The surface this binder covers is one face of a helical stretch, together with the loop that leads into it. It runs from a largely hydrophobic patch near the loop to a more polar end, where a glutamine, a glutamate and a lysine lie around a phenylalanine. The target is a DUF721 domain-containing protein from Candidatus Falkowbacteria (the sequence may be just one domain of it), and the binder is a 113-residue nanobody. All structures and binding effects described here are computed predictions, not measurements.

Target sequence: MFTPIKNILISNVKSSGFSRQVDAAQAIEFFDKVIVEIFGSNVREKAKALYFKNQSLTIACLSSVFIQEMYLRRSKIIREINKKLGGEVVKSLKFRI

Starting nanobody: DVQLVESGGGLVQPGGSLRLSCAASESISSFNRLAWYRQGPGEQRELVAVILQSGSTLYADSVKGRFTISRDNAKNMVYLLMSNLRPEDTAVYYCNRNSNAPWGQGTQVTVSS

Computed backbone of the complex, before any changes:
């Protein structure tokens, strides 16, 4: 395979483990923005993203009733987070109390 | 889109310090993140430091403990305070929102004895 070396080196950003750590941190922050957009600002007291691992975002929820509300909208939540990230970074949501 | 202009680079001896500045053409308070990248001679750009909208900061291992990213939303400025500089820090430094946004001219940092 042949590609002009100068153009590749100038135009591309190096892929790194640090870039993935940043994506994880951003996914957590984007979750907070996205659920406010979908559910309103009171949701901040009912759900919080805990961590992102293995393409899955783990979310703590105040109650099982609210888990069901979030689960019903899970595809929309994932789409909106990934839209803000600019790629398919989040594949699934995990909910817990 | 928002134009970001880098400045503050220069020639510095090993162990020295520099503060880079990045001026935005519009308000940065709503930006989800701002970051510094660098590109050494013959290398790809690499992500160096990130500040998120929350104020949380993240650093590449190569600069952790030596570099500090900060932002001033009132002045629409992003900064990179670089301390204990080493020859391997020699690069053109860029600020940007993400790797898909247009790049500025950057600012050259050269660390040489």
């Amino acid at each position: 395979m042949f590609t002009p070396i100068k153009n590749i080196l100038i135009s591309n950003v190096k892929s790194s483990g640090f870039s993935r750590q940043v994506d994880a941190a951003q996914a957590i922050e984007f979750f907070d923005k996205v659920i406010v957009e979908i559910f309103g600002s009171n949701v901040r007291e009912k759900a919080k993203a805990l961590y992102f691992k293995n393409q899955s975002l783990t979310i703590a929820c105040l109650s099982s009733v609210f888990i069901q509300e979030m689960y019903l909208r899970r595809s929309k939540i994932i789409r909106e987070i990934n839209k803000k990230l600019g790629g398919e970074v989040v594949k699934s949501l995990k909910f817990r109390i | 889109d928002v134009q970001l202009v880098e400045s503050g680079g220069g020639l510095v001896q090993p162990g020295g310090s520099l503060r880079l500045s990045c001026a935005a053409s519009e308000s940065i308070s709503s930006f989800n993140r701002l970051a510094w990248y660098r590109q050494g001679p013959g290398e790809q750009r690499e992500l160096v430091a990130v500040i998120l909208q929350s104020g949380s900061t993240l650093y590449a291992d190569s600069v952790k403990g030596r570099f500090t990213i900060s932002r001033d939303n009132a002045k629409n400025m992003v900064y990179l305070l670089m301390s204990n500089l080493r020859p391997e820090d020699t690069a053109v430094y860029y600020c940007n929102r993400n790797s898909n946004a247009p790049w500025g001219q950057g600012t050259q940092v050269t660390v040489s004895s």

Residues are numbered sequentially along each chain, without any antibody numbering scheme. In the starting model, the nanobody's framework holds the target's loop. Binder Tyr37, Arg45 and Trp103, joined by Ser99 of CDR3, gather around target Val13, while binder Gln44 and Glu46 lie against target Lys14. Arg45 also pairs its backbone with that of the loop. Binder Leu47, Val50, Leu58 and Ala60 cover the patch formed by target Phe18, Val22 and Ala25, and CDR1 and CDR2 meet target Gln26, Glu29, Phe30 and Lys33. Each design below makes substitutions in the incumbent, the best design so far, and is judged against it.

Arg33Lys/Leu52Ala likely disfavors complex formation. In CDR1, the new lysine still rests against target Gln26 but lacks the arginine's hydrogen bond to it. In CDR2, alanine only grazes target Gln26 and Glu29, which leucine covers. Binder Asn32 also loses its hydrogen bond to target Lys33 and picks up contact with target Lys84. Either substitution could be responsible, and the starting design remains the incumbent.

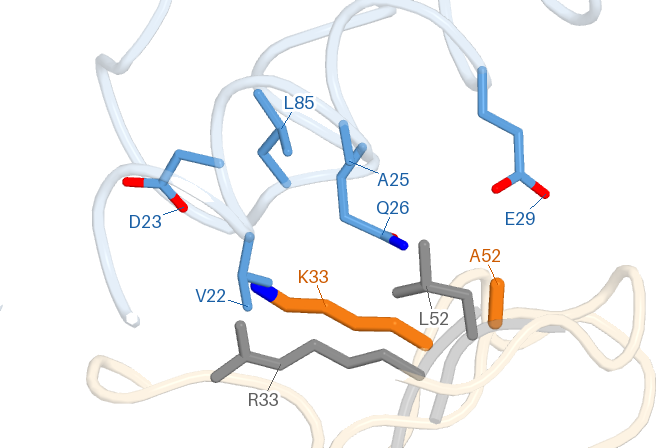
Arg33Lys/Leu52Ala near target Val22, Ala25, Gln26 and Glu29, with old side chains gray, new ones orange and target residues blue, as in all the close-ups. Throughout, dashed lines are the polar contacts of just the one model drawn; the description keeps to bonds found in a majority of the models.

The predicted binding call for Leu52Arg/Leu58Val is a large loss. In the incumbent, these CDR2 leucines lie along the helix, Leu52 against target Gln26 and Glu29 and Leu58 against target Phe18 and Ala25. The variant cannot be placed reliably on the target, so it has no contacts to interpret. Adding a long charged side chain while shortening a hydrophobic one may spoil the fit.

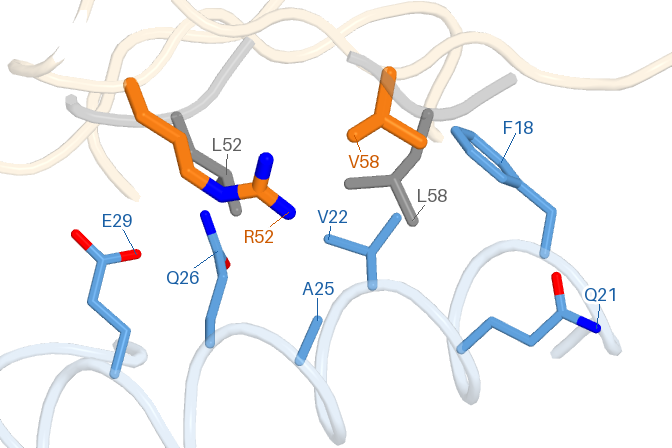
Leu52Arg/Leu58Val beside target Phe18, Ala25, Gln26 and Glu29.

With Gln53Arg, modelled binding suffers. This CDR2 glutamine accepts a hydrogen bond from target Lys33, whereas arginine brings a positive charge close to that lysine. The hydrogen bond from binder Asn32 to the same lysine disappears too. Charge repulsion is the natural inference.

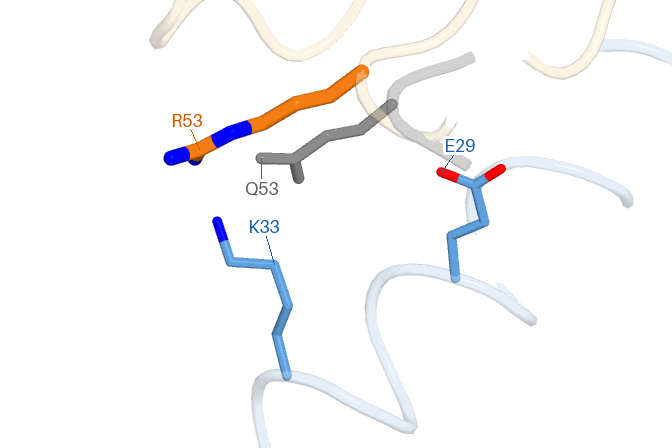
Gln53Arg with target Glu29 and Lys33.

Leu52Pro/Leu58Glu likely disfavors complex formation strongly, and no dependable model of the complex emerges. Proline restricts the CDR2 backbone where leucine leans on target Gln26 and Glu29, and glutamate puts a charge where leucine meets the nonpolar target Phe18 and Ala25. Both are plausible costs, but the pair cannot separate them.

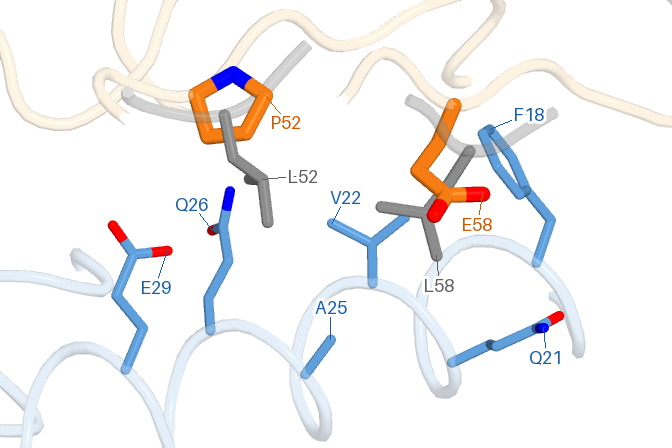
Leu52Pro/Leu58Glu among target Phe18, Ala25, Gln26 and Glu29.

For Ser54Gln, the computed call is a large loss. The CDR2 serine hydrogen-bonds to target Glu29, and with glutamine the binder's position becomes uncertain. Glutamine can donate hydrogen bonds too, so polarity alone seems insufficient. The site probably needs a donor held close to the backbone.

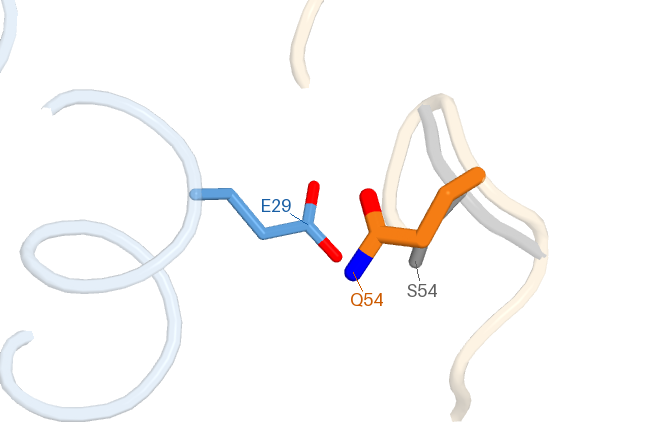
Ser54Gln near target Glu29, with the variant laid onto the earlier design's pose.

On Leu52Gly, the prediction is that binding suffers. Glycine keeps none of leucine's contact with target Gln26 and Glu29. The hydrogen bonds from binder Ser54 to target Glu29 and from binder Asn32 to target Lys33 also go, while Asn32 and binder Asn98 now touch target Lys84 and Gly86, respectively. This suggests that Leu52 both covers the helix and helps position the polar contacts around it.

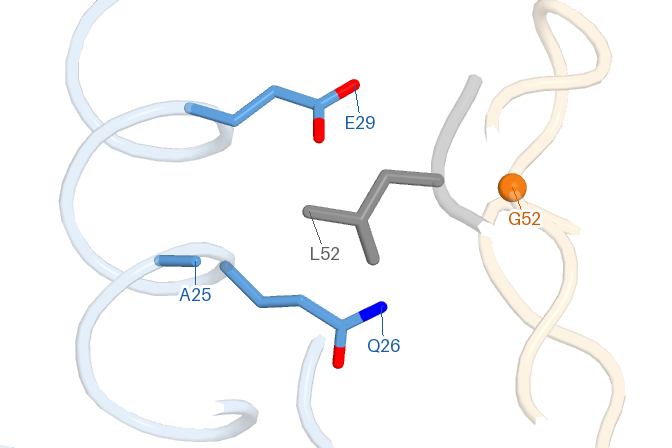
Leu52Gly opposite target Ala25, Gln26 and Glu29.

Asn32Ala/Leu58Glu likely weighs heavily against complex formation. The incumbent's Asn32, in CDR1, lies against target Phe30 and hydrogen-bonds to target Lys33, a bond that alanine's side chain cannot make. Glutamate again replaces the leucine next to target Phe18. With no trustworthy bound structure, the blame cannot be divided.

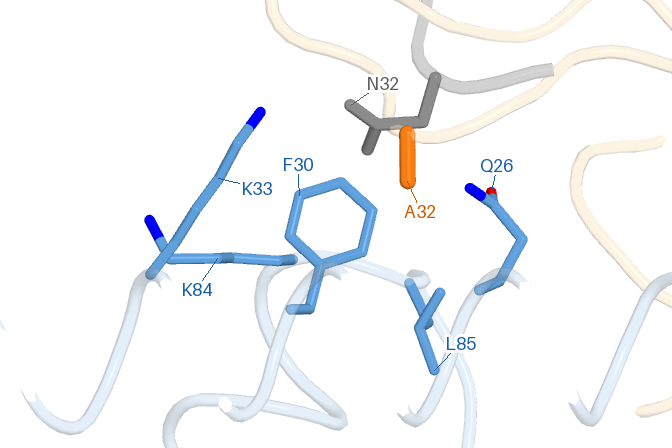
The Asn32Ala substitution, with target Gln26, Phe30, Lys33 and Lys84.

The predicted call for Val50Leu is a large loss. Valine at this CDR2 position touches target Val22, and the leucine variant finds no well-defined placement. The change looks conservative, but leucine is longer and branches farther from the backbone. A snug hydrophobic site may have no room for that shape.

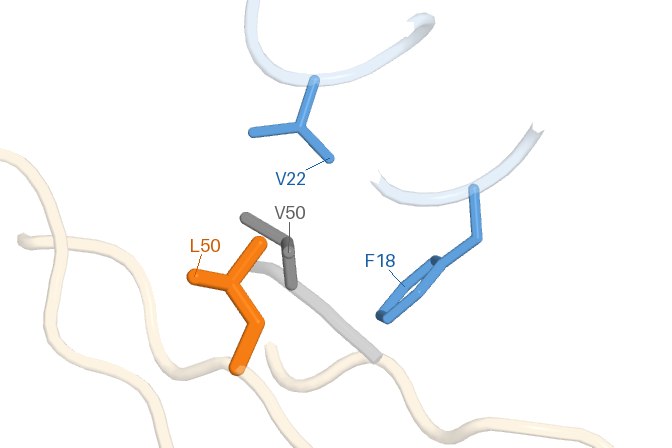
Val50Leu facing target Phe18 and Val22.

With Asn32Ile/Leu58Asn, binding is expected to suffer badly, and the complex is too uncertain to inspect. The pair reverses the chemistry at both sites. Isoleucine cannot replace the asparagine's hydrogen bond to target Lys33, while a polar amide takes over from the leucine against target Phe18 and Ala25. Either mismatch could matter.

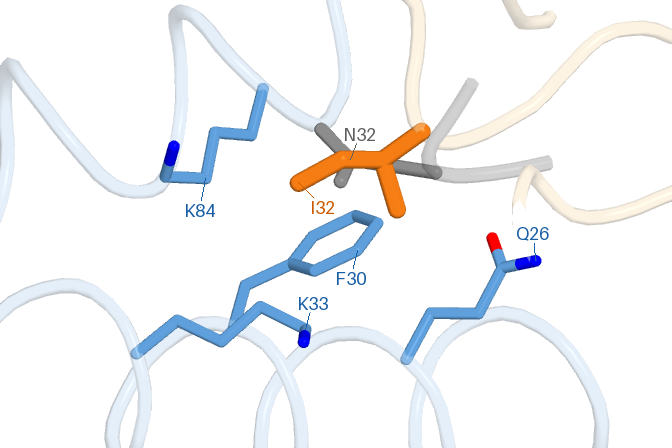
The Asn32Ile substitution, near target Gln26, Phe30, Lys33 and Lys84.

Arg33Pro likely disfavors complex formation by a wide margin. The binder's arginine touches and hydrogen-bonds to target Gln26, while the proline variant has no reliable binding geometry. Proline lacks both the reach of arginine and a backbone NH, so it may distort CDR1 as well as give up the contact.

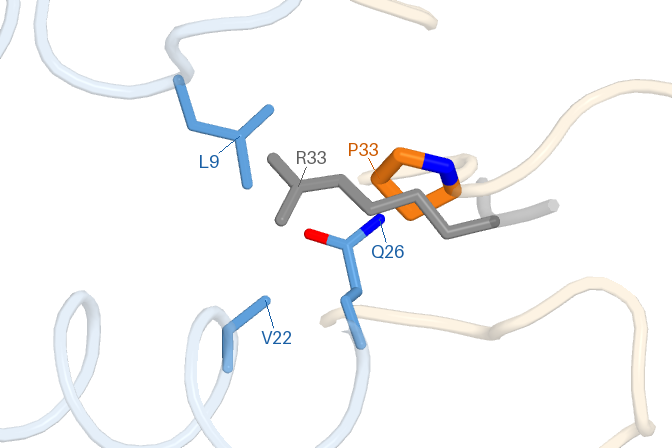
Arg33Pro with target Leu9, Val22 and Gln26.

The computed call for Arg33Asn/Leu58Lys is a large loss. Asparagine may be too short to lie along target Gln26 as arginine does, and lysine brings a charge to the leucine's site by target Phe18 and Ala25. These remain guesses from the incumbent's structure, because the variant yields no convincing complex.

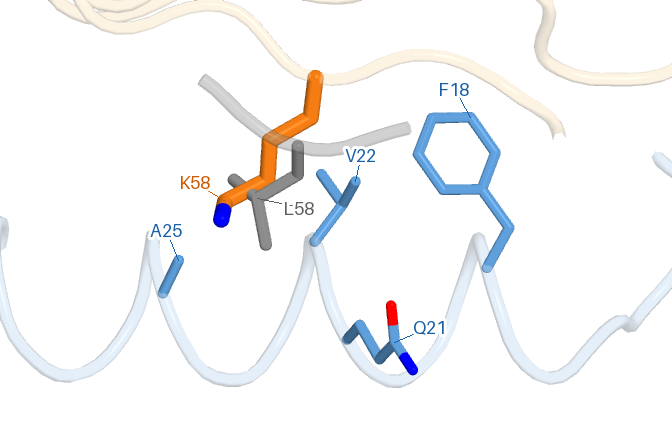
The Leu58Lys substitution, beside target Phe18, Gln21, Val22 and Ala25.

With Ser56Arg, predicted binding improves. The CDR2 serine makes no lasting contact with the target, while arginine reaches far enough to brush target Ala25 and Glu29. A positive charge near the glutamate may help, although no salt bridge is seen and such light contact does not fully explain the gain. This design becomes the incumbent, and Arg56 is carried forward.

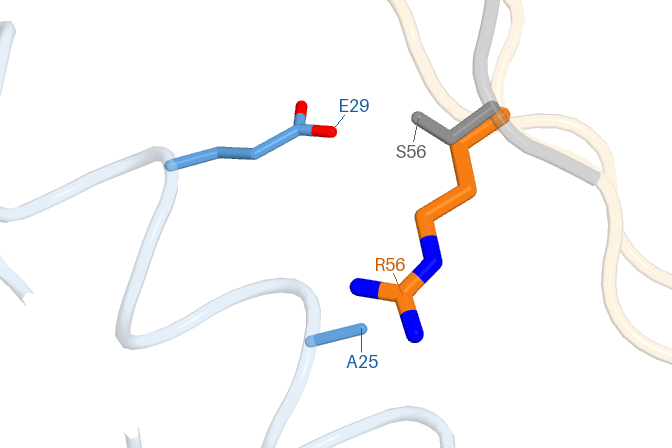
Ser56Arg near target Ala25 and Glu29.

Arg33Leu likely leaves complex formation about where it was. In the current incumbent, binder Arg33 rests against target Gln26 without a hydrogen bond, and leucine makes the same kind of contact. Binder Val50 loses a contact with target Phe18 that this incumbent has. Position 33 apparently can do its job with an aliphatic side chain and no charge. The incumbent keeps its arginine.

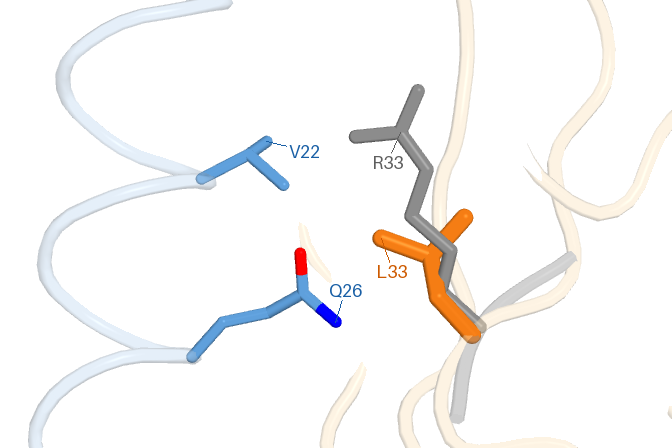
Arg33Leu alongside target Val22 and Gln26.

The predicted call for Asn32Asp is a gain. Aspartate is nearly the same shape as asparagine and stays against target Phe30, but the hydrogen bond to target Lys33 becomes a salt bridge. Adding a complementary charge without changing the fit is the probable benefit, and it agrees with the cost of placing Arg53 near that lysine. Asp32 joins Arg56 in the new incumbent.

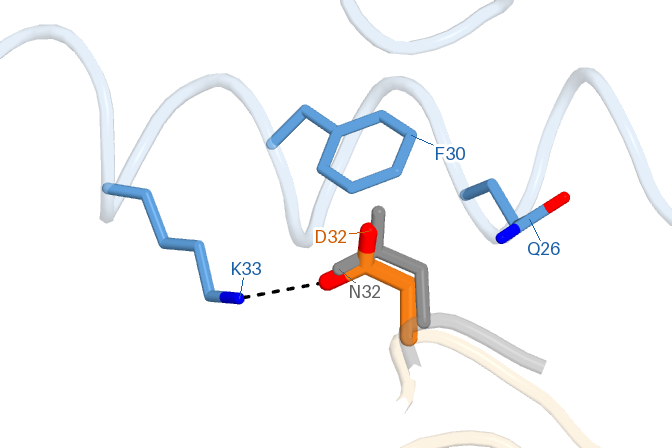
Asn32Asp with target Gln26, Phe30 and Lys33.

With Leu52Thr/Ser54Phe, modelled binding suffers greatly. The incumbent's Leu52 spans target Ala25, Gln26 and Glu29, but threonine only skims the latter two. Phenylalanine gives up the serine's hydrogen bond and hardly reaches target Glu29. Elsewhere, binder Leu58 shifts from target Ala25 to Val22, binder Asp32 gains a salt bridge with target Lys84, and binder Asn98 meets target Gly86. These new contacts apparently cannot make up for CDR2's looser hold on the helix.

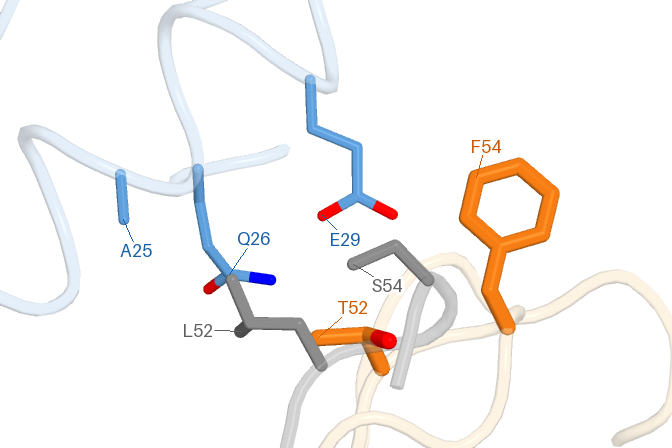
Leu52Thr/Ser54Phe opposite target Ala25, Gln26 and Glu29.

Arg33Lys/Leu34Val likely favors complex formation. The binder's lysine lies against target Gln26 as the arginine does, and neither leucine nor valine at CDR1 position 34 keeps contact with the target. The visible difference is in CDR2, where the backbone of Ser54 gains a hydrogen bond to target Glu29. A subtle repositioning of the loops may be at work, but neither substitution can be credited alone. Both enter the incumbent, alongside Asp32 and Arg56.

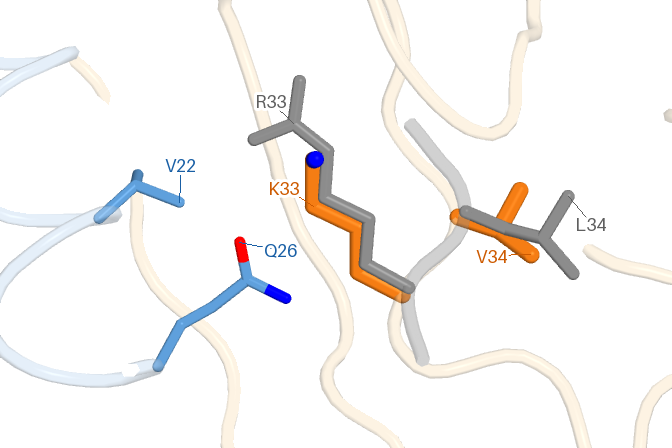
Arg33Lys/Leu34Val with target Val22 and Gln26.

For Val50Tyr/Leu52His, the computed call is a large loss. Rings replace the valine against target Phe18 and Val22 and the leucine against target Ala25, Gln26 and Glu29, and the binder no longer settles into a clear position. Crowding is a reasonable suspicion, given the result with leucine at position 50, though the histidine may contribute too.

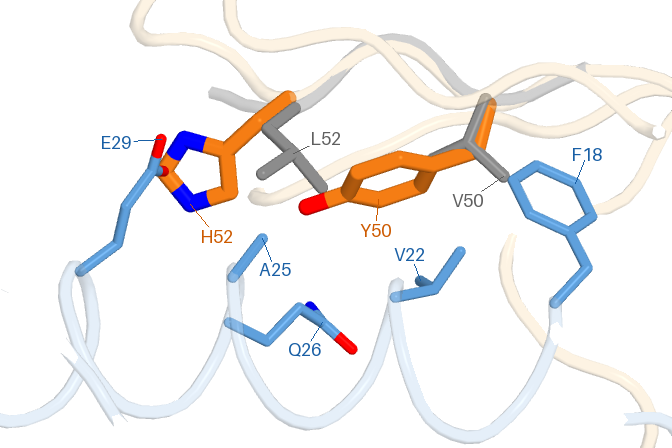
Val50Tyr/Leu52His near target Phe18, Val22, Ala25, Gln26 and Glu29, with the variant laid onto the earlier design's pose.

With Ser54Glu, binding is predicted to suffer severely. The incumbent's serine hydrogen-bonds to target Glu29 through both side chain and backbone, and glutamate replaces this with a close approach of negative charges. Binder Leu52 also loses target Ala25, although binder Lys33 gains a hydrogen bond to target Gln26 and binder Leu58 reaches target Val22. Repulsion probably adds to a problem of size, since neutral glutamine also fares badly here.

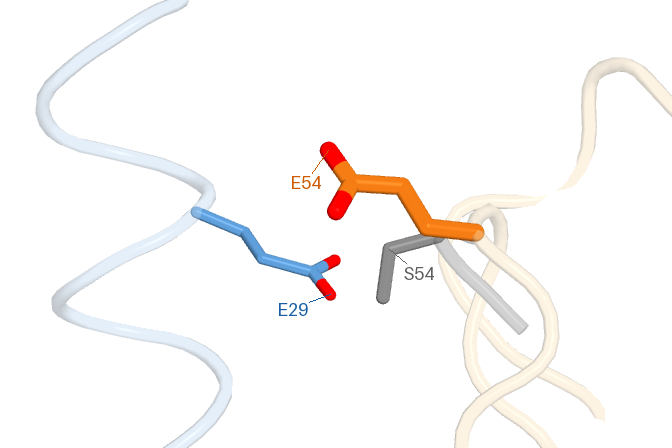
Ser54Glu next to target Glu29.

Leu52Val likely disfavors complex formation strongly. Valine keeps the contact with target Glu29 but loses those with target Ala25 and Gln26. It is still hydrophobic, so the inference is that leucine's reach and shape matter. Lost contact alone does not explain the size of the drop, since glycine costs less, albeit in an earlier incumbent.

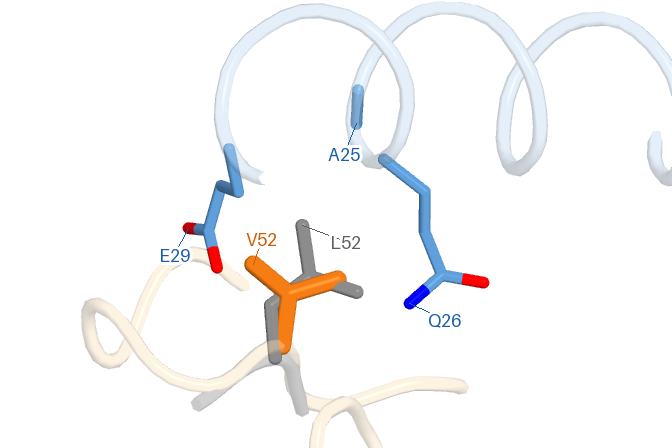
Leu52Val facing target Ala25, Gln26 and Glu29.

The best design overall carries Asn32Asp/Arg33Lys/Leu34Val/Ser56Arg. It is predicted to bind far better than the starting nanobody, and its interface is modelled with confidence.

Final nanobody: DVQLVESGGGLVQPGGSLRLSCAASESISSFDKVAWYRQGPGEQRELVAVILQSGRTLYADSVKGRFTISRDNAKNMVYLLMSNLRPEDTAVYYCNRNSNAPWGQGTQVTVSS

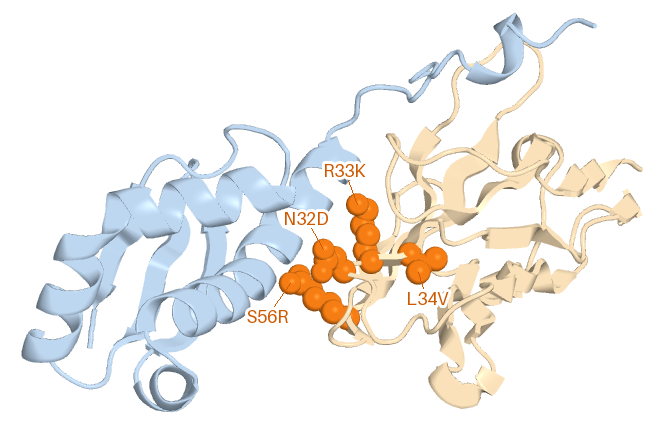
The whole final complex, with the target pale blue, the binder pale orange and the side chains that differ from the start as orange spheres.

For this target, the predictions favor a closely fitted hydrophobic center with matched polar groups at its edge. Binder Val50 suits target Phe18 and Val22, and Leu52 suits the stretch across target Ala25, Gln26 and Glu29. Leu58, against target Phe18 and Ala25, also looks worth keeping, although it is only ever replaced together with another residue. The framework contacts with target Val13, Lys14 and Phe18 persist in the best design, but no substitution tests them.

At the polar end, the predictions favor a short acidic side chain at binder position 32 and a neutral hydrogen-bond acceptor such as glutamine at 53, both facing target Lys33. Target Glu29 is best served by a small donor, serine, at binder position 54, with arginine nearby at 56. Binder position 33 is more tolerant: arginine, leucine and lysine all rest against target Gln26, with lysine favored in combination with Val34. The things to avoid are extra bulk at binder positions 50 and 54, a shorter side chain at 52, proline at 33, a positive charge facing target Lys33 and a negative charge facing target Glu29.